How does a binder hold on to a surface where charged and oily groups sit side by side? At this site, a helix presented aspartates and an arginine close to a tryptophan and a phenylalanine, with a largely hydrophobic strand nearby. Covering oily groups is generally favorable, but burying a charge without a partner has a cost.

The target was a Thermoproteaceae protein, or possibly one domain of it, annotated as a predicted redox protein and regulator of disulfide bond formation. The binder was a nanobody.

Target sequence: MEVYKTIKISGAHCLSPIELKRAIDEVPVGGILEVLTNDACARDDIPAWCRFTKNQLLSFEEVGDGWMRFLIRRTR

Starting nanobody: EVQLVESGGGVVQPGGSLRLSCAASGFTVSSAEMYWYRQAAGIERELIASIFWFLMTLYVDSVKGRFTISRDNSENTMYLQMNSLRAEDTGLYYCAKLKPPDIFLTTLTDDTLYWGQGTLVTVSS

Predicted starting complex, target first:
Amino acid sequence: MEVYKTIKISGAHCLSPIELKRAIDEVPVGGILEVLTNDACARDDIPAWCRFTKNQLLSFEEVGDGWMRFLIRRTR
Amino acid sequence: EVQLVESGGGVVQPGGSLRLSCAASGFTVSSAEMYWYRQAAGIERELIASIFWFLMTLYVDSVKGRFTISRDNSENTMYLQMNSLRAEDTGLYYCAKLKPPDIFLTTLTDDTLYWGQGTLVTVSS
């Protein structure tokens, strides 16, 4: 899958929906946003954000040292 | 057993306010993905707000700035504070909780959610 844009979020605070919206808005419809993060909230919050915004979570993987990788397709 | 009981609906004039409550049992609201939906007569239920783990909240544009979702973990209750109400906000308001757990689930349907019975909000002059 070809990634259009990657964001990396490290920190002790839960992910802001404003950050996700800003990132996905830069991706064309049908394009893929990659999110790399060690924010523990993201495990639950990113899939939930996808459900609410109707963007498609394509993949999730744990990539070591608490880091996670999400691929999200912008659908609208 | 998961149960959701909505309350706080009523009749209010345009510009008025109401606070809806969703009392939960069978799970802890602080560890759940929860939603508010509304349904006007003759229309499909519309997702309007959500609250996730760690207090991330999301709203559809039609209610953003007017409605606030929150929860009280000590009372195991989710709330919807509705301000600046309009006639178009009239409808039956439901709280819902996502069933466990498919992180790749991207479509919310009636069978992916536990539902309350609804509380009626009528905005009329």

Binding was never measured; every structure and outcome here was computed by a model. Residues are numbered sequentially along each chain, without an antibody numbering scheme.

At the start, the nanobody's CDR2 loop lay against the helix and nearby residues, while its framework residues L47 and V60 covered target F52. E33 in CDR1 formed a salt bridge with target R51, and CDR3 reached across that arginine to the strand. A script chose the mutations, making each candidate from the best design so far.

## Candidate 1: position 58

Changing L to F at position 58 was predicted to weaken binding. This CDR2 leucine had rested against target P17, W49 and F52. With phenylalanine, the model could not place the binder reliably, so crowding by the larger ring was only a possible explanation. Leucine stayed.

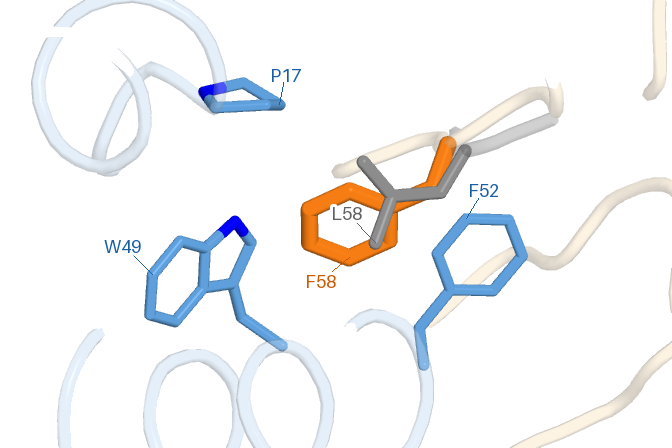
L to F at position 58, with the old side chain in gray, the new one in orange, and target P17, W49 and F52 in blue. Here and below, any dashes link polar atoms that lie close in one sampled model; the text follows the consensus of the predictions, so the two can differ.

## Candidate 2: position 50

With S to Y at position 50, also in CDR2, predicted binding was weaker. Serine had touched target F52, and tyrosine reached both that residue and A48, but binder T106 lost target Q56. Making room for the ring may have disturbed the fit elsewhere, and the mutation was dropped.

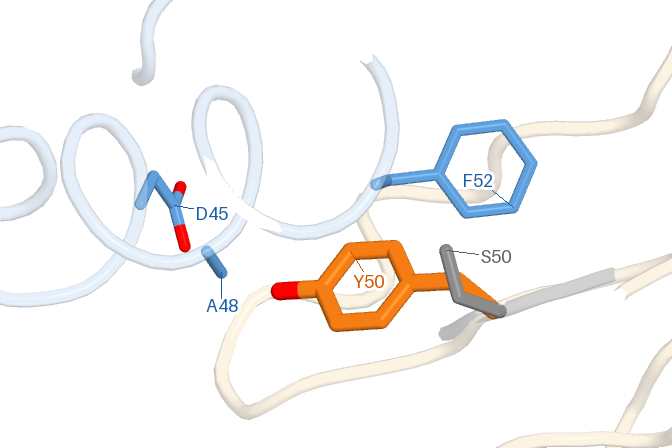
S to Y at position 50, beside target D45, A48 and F52.

## Candidate 3: position 59

Y to S at position 59 left predicted binding about the same. Either residue at this CDR2 position only grazed target F52, so removing the ring apparently cost the interface little. Tyrosine was retained.

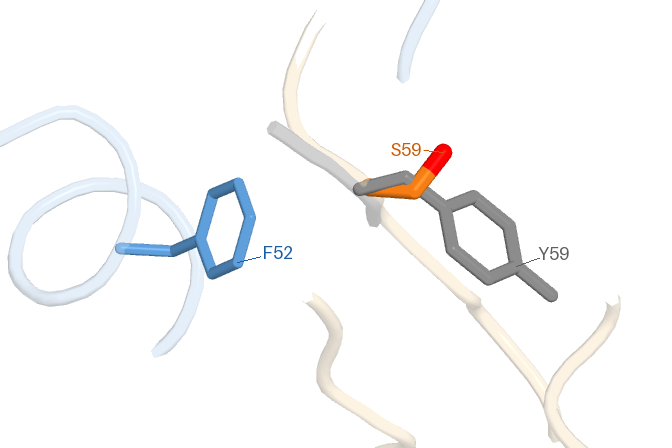
Y to S at position 59, with target F52.

## Candidate 4: position 102

In CDR3, D to V at position 102 made no appreciable difference to predicted binding and was not kept. An aspartate near target R51 might have looked useful, but it hardly met the arginine, and neither did valine. Binder F104 lost its contact with target F60 without an evident penalty.

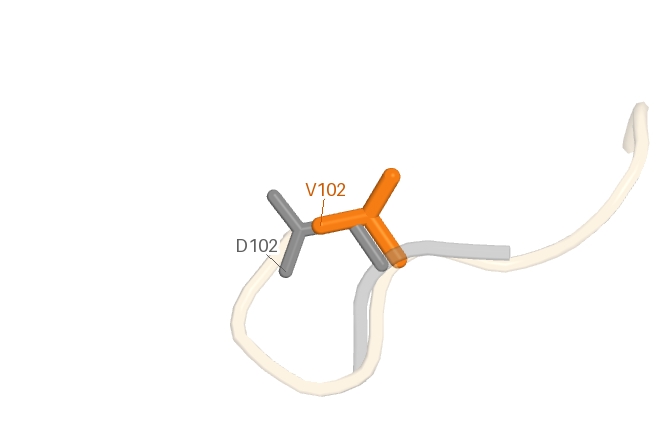
D to V at position 102, with no target residue near enough to be drawn.

## Candidate 5: position 52

F to V at position 52 of the binder was predicted to strengthen binding. The CDR2 phenylalanine had leaned on target A48 and W49. Valine kept A48 and met D44 in place of W49, while binder T106 lost target Q56. A compact side chain may have let the loop sit more comfortably on the helix. This became the best design so far.

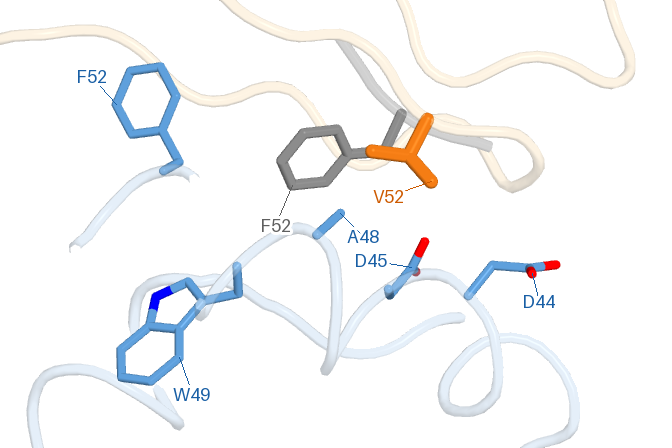
F to V at binder position 52, among target D44, D45, A48, W49 and F52.

## Candidate 6: position 53

Next door, W to S at position 53 gave stronger predicted binding. Tryptophan had lain against target D44. Serine touched target C41 and hydrogen-bonded to D45, including through the backbone. Meanwhile, binder L55 gained contact with target C14, and binder F54 lost target C41.

A smaller, polar residue plausibly suited this acidic patch better than a bulky ring, which can shield a carboxylate from water. The serine was carried forward along with V52.

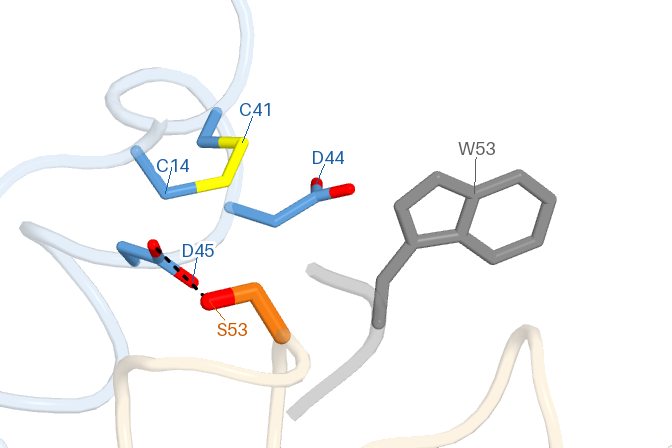
W to S at position 53, with target C14, C41, D44 and D45.

## Candidate 7: position 54

Predicted binding was essentially unchanged by F to S at position 54. By now this CDR2 phenylalanine only brushed target C14, and serine found no lasting partner. Binder S53 also lost its backbone hydrogen bond to target D45. The ring seemed to contribute little, but with nothing gained, it stayed.

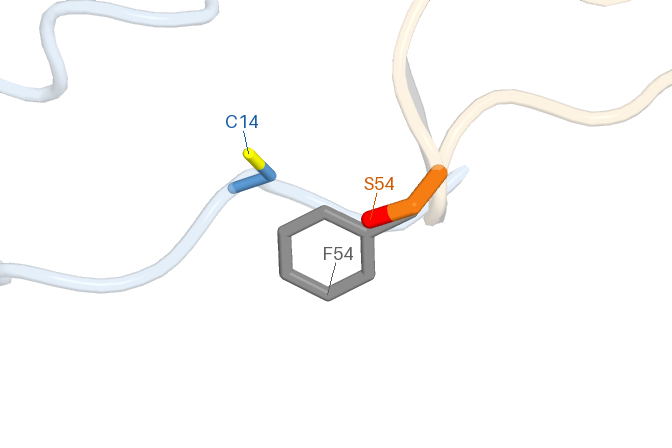
F to S at position 54, near target C14.

## Candidate 8: positions 58 and 105

Together, L to I at position 58 and L to R at position 105 were predicted to weaken binding. Isoleucine kept leucine's partners, target P17, W49 and F52. In CDR3, L105 had made a backbone hydrogen bond to target R51, which the new arginine merely skimmed. The backbone bond from binder S53 to target D45 also disappeared.

Placing like charges together could have hurt, as could isoleucine's different branching. The effects could not be separated, and neither mutation was kept.

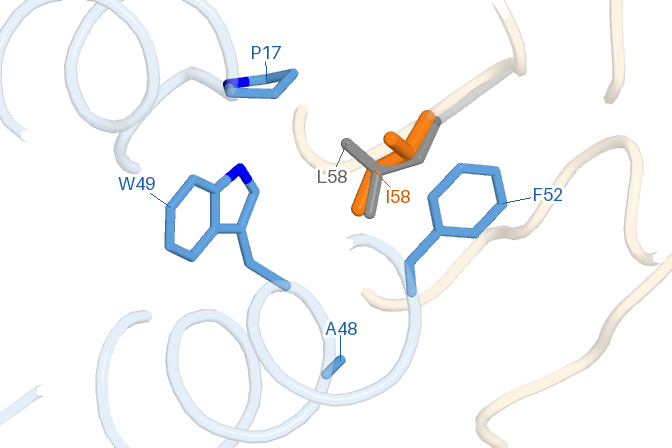
L to I at position 58, against target P17, A48, W49 and F52.

## Candidate 9: position 53

S to N at position 53 had little effect on predicted binding. Asparagine gave up serine's contact with target C41 and its hydrogen bonds to D45, and only just reached D44. The contacts did not explain the tie, though it suggested that shedding tryptophan's bulk had mattered more than those particular bonds. Serine remained.

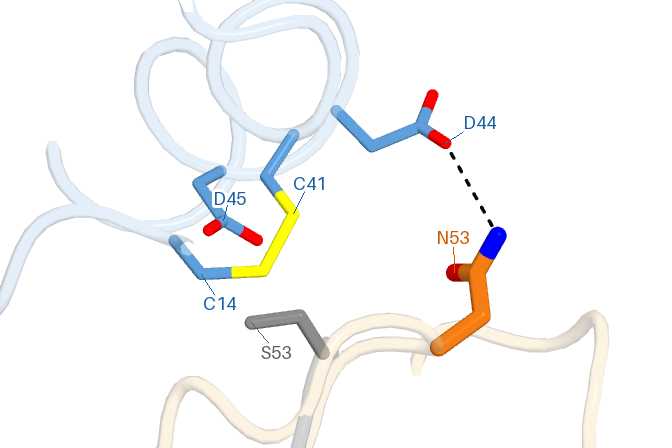
S to N at position 53, with target C14, C41, D44 and D45.

## Candidate 10: positions 54 and 55

When F to S at position 54 was paired with L to G at position 55, predicted binding was stronger. Where phenylalanine had grazed target C14, serine now sat against C41 and hydrogen-bonded to D45. Glycine gave up leucine's contact with target C14. Binder S53 switched its hydrogen bonding from target D45 to D44, and binder M56 lost target W49.

Each of the two aspartates thus had its own serine. The same mutation at position 54 had been neutral alone, so glycine's flexibility may have let CDR2 rearrange, although glycine was never tried by itself. Both mutations joined the best design so far.

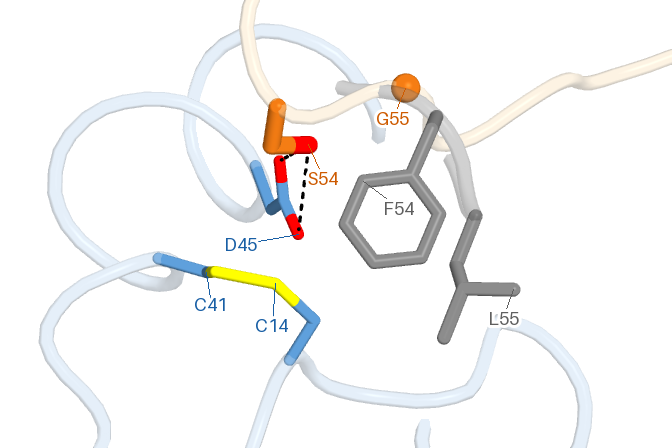
F to S at position 54 and L to G at position 55, with the old binder laid onto the new pose beside target C14, C41 and D45.

## Candidate 11: position 58

Shortening the side chain, with L to V at position 58, was predicted to weaken binding. Valine still met target P17 and F52 but no longer reached W49, and binder F104 lost target F60. Valine was probably too short to fill this hydrophobic patch, and leucine was kept.

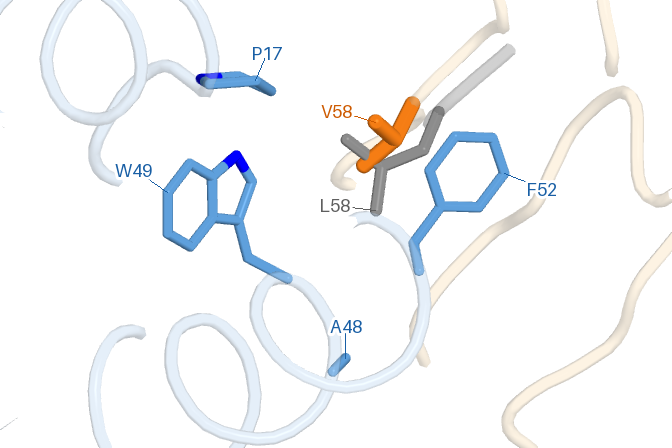
L to V at position 58, with target P17, A48, W49 and F52.

## Candidate 12: positions 33 and 98

Predicted binding was far weaker with E to M at position 33 and L to D at position 98. E33 had touched target A48 and formed the salt bridge with R51, while L98 in CDR3 had lain against that same arginine.

The model found no dependable pose for this candidate, so its new contacts were unknown. Removing both a charge partner and a nonpolar neighbor of R51 was a plausible cause, with the new aspartate apparently unable to compensate. The pair was discarded.

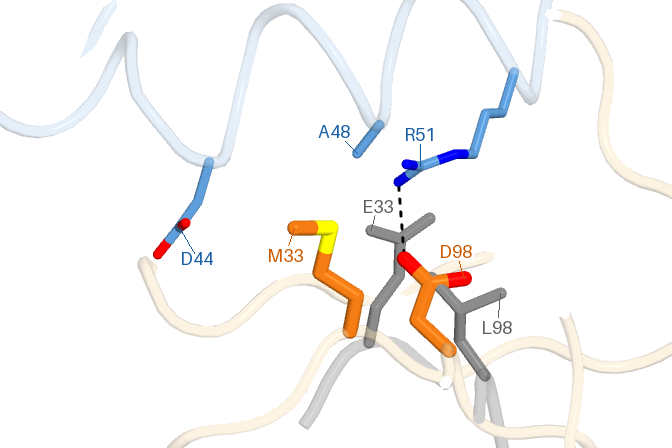
E to M at position 33 and L to D at position 98, with target D44, A48 and R51.

## Candidate 13: position 58

L to F at position 58, now tried in the reshaped CDR2, again gave weaker predicted binding. This time the contacts could be read: the ring kept target P17, W49 and F52 and added A48. A longer contact list did not account for the decline, which perhaps reflected a poorer match in shape. Leucine stayed.

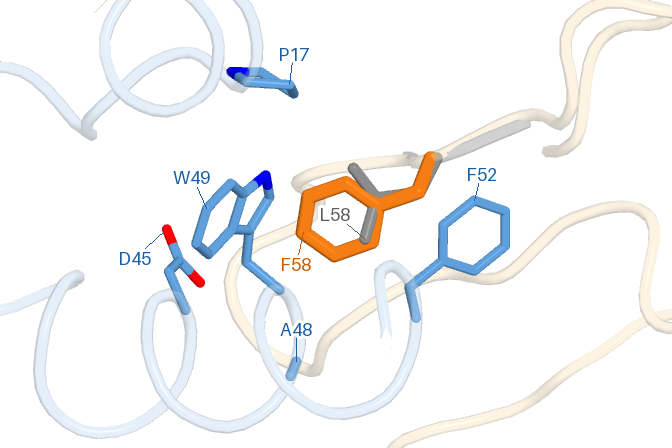
L to F at position 58, among target P17, D45, A48, W49 and F52.

## Candidate 14: positions 33 and 104

The combination of E to Q at position 33 and F to M at position 104 was predicted to weaken binding. Glutamine still touched target A48 but, being uncharged, lost the salt bridge to R51. In CDR3, methionine kept target L57, L58 and S59 but lost F60, and binder I103 lost target L57. The missing salt bridge was a natural suspect, though neither mutation was tested alone. Both were dropped.

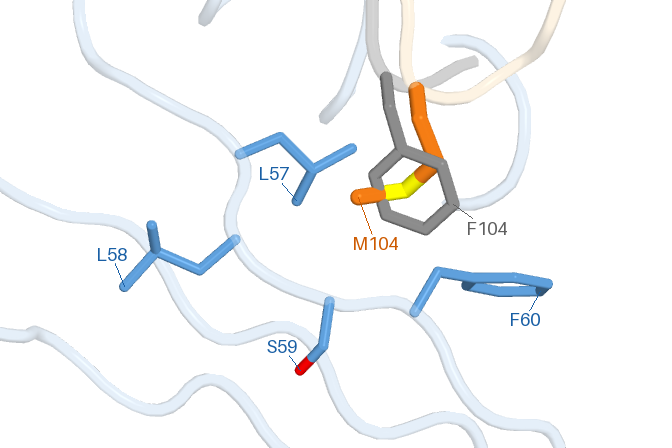
F to M at position 104, along target L57, L58, S59 and F60.

## Candidate 15: position 59

With Y to I at position 59, predicted binding held roughly level. Isoleucine, like tyrosine and the earlier serine, made only glancing contact with target F52, as would be expected at the rim of an interface. The mutation was not carried forward.

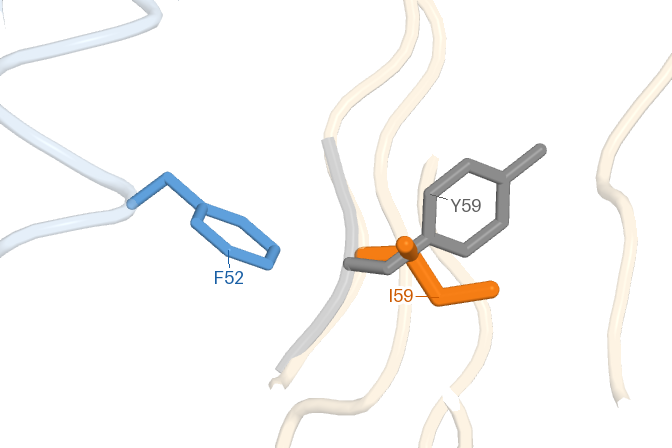
Y to I at position 59, near target F52.

## Candidate 16: position 104

F to R at position 104 left predicted binding much as it was. Phenylalanine had stretched along the target strand from L57 to F60, whereas arginine made no persistent contact, and binder I103 lost target L57. The contacts did not explain why this cost so little; the ring may have contributed less than its footprint suggested. Phenylalanine was retained.

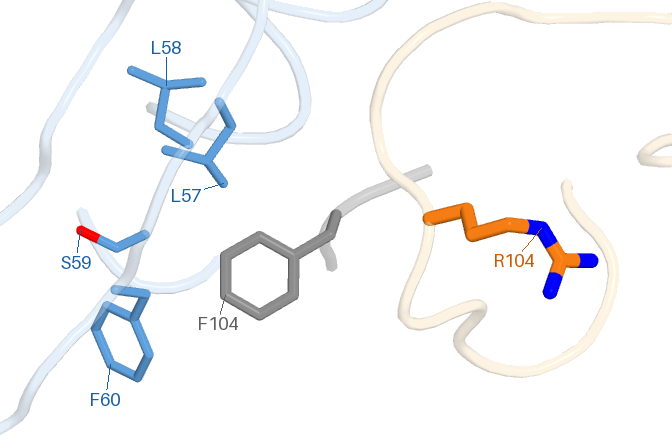
F to R at position 104, with target L57, L58, S59 and F60.

## Candidate 17: positions 103 and 112

I to L at position 103 and T to S at position 112, both in CDR3, produced no real shift in predicted binding. Leucine met target P47, L57 and F60 just as isoleucine had, and neither residue at position 112 steadily engaged the target. These conservative mutations seemed tolerated but were not adopted.

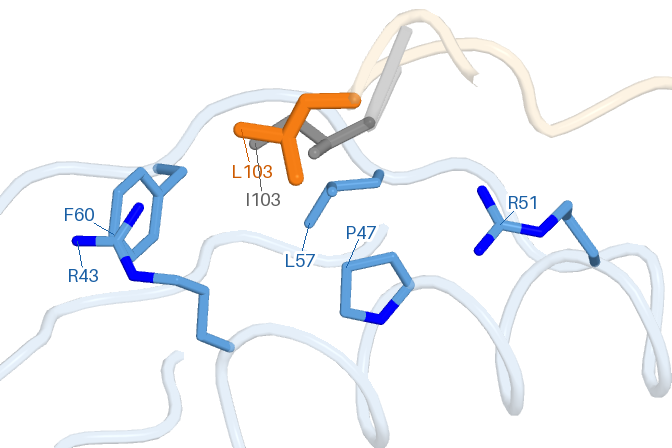
I to L at position 103, among target R43, P47, R51, L57 and F60.

## Candidate 18: positions 52 and 105

After V to L at position 52 and L to F at position 105, predicted binding was weaker. The new leucine kept target A48 but traded D44 for D45, and binder S53 lost its hydrogen bond to target D44. Phenylalanine lay on target L57, L58 and S59, without the former backbone bond to R51. Binder F104 gained target P47, while binder I103 lost both P47 and L57.

Added bulk may have displaced either loop, or both. Neither mutation was kept.

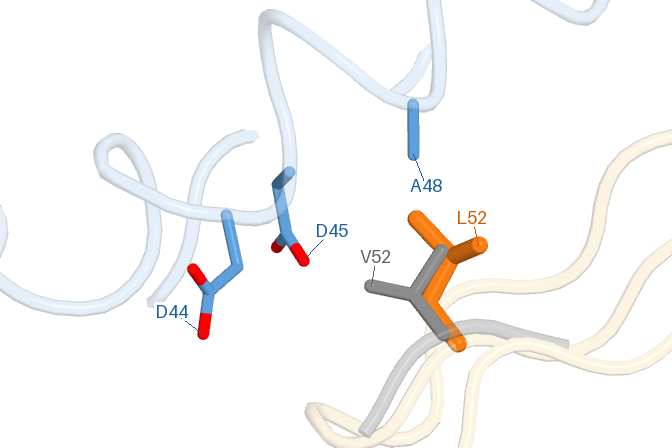
V to L at position 52, beside target D44, D45 and A48.

## The resulting design

The best design overall was candidate 10: EVQLVESGGGVVQPGGSLRLSCAASGFTVSSAEMYWYRQAAGIERELIASIVSSGMTLYVDSVKGRFTISRDNSENTMYLQMNSLRAEDTGLYYCAKLKPPDIFLTTLTDDTLYWGQGTLVTVSS

It carried F to V at position 52, W to S at position 53, F to S at position 54 and L to G at position 55, all in CDR2. Its predicted binding was far stronger than that of the start, and its interface was modelled with confidence.

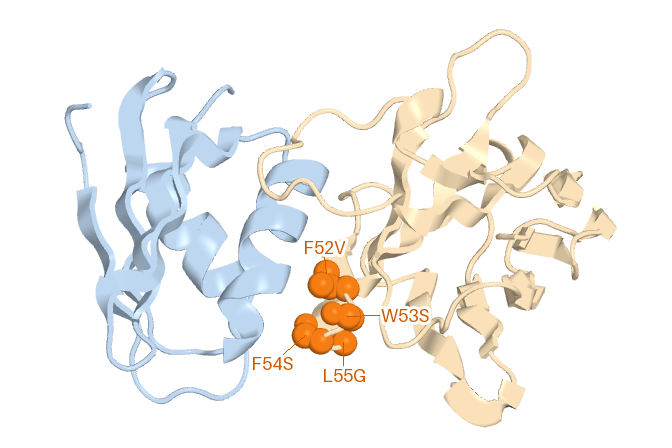
The whole final complex, with the target in pale blue, the binder in pale orange, and the side chains that differ from the start as orange spheres.

## What this target wanted

Opposite target D44 and D45, the predictions favored a compact loop over bulky hydrophobic residues: valine at binder position 52, small polar residues at 53 and 54, and glycine at 55, with the last two taken as a pair.

Against target P17, W49 and F52, they favored leucine at binder position 58, flanked by L47, M56 and V60. Both the larger phenylalanine and the shorter valine at 58 were predicted to weaken binding, as was tyrosine in place of the small serine at 50.

Around target R51, the favored arrangement combined a negative charge at binder position 33, leucines at 98 and 108, and the backbone hydrogen bond from L105. Every candidate that altered 33, 98 or 105 fared worse, although each carried two mutations. Along the strand, either isoleucine or leucine served at binder position 103, and positions 59, 102, 104 and 112 each tolerated at least one substitution.

Overall, the predictions favored giving the target's charges polar partners and its oily patch a leucine that fitted, while avoiding extra bulk in CDR2 and the loss of the salt bridge.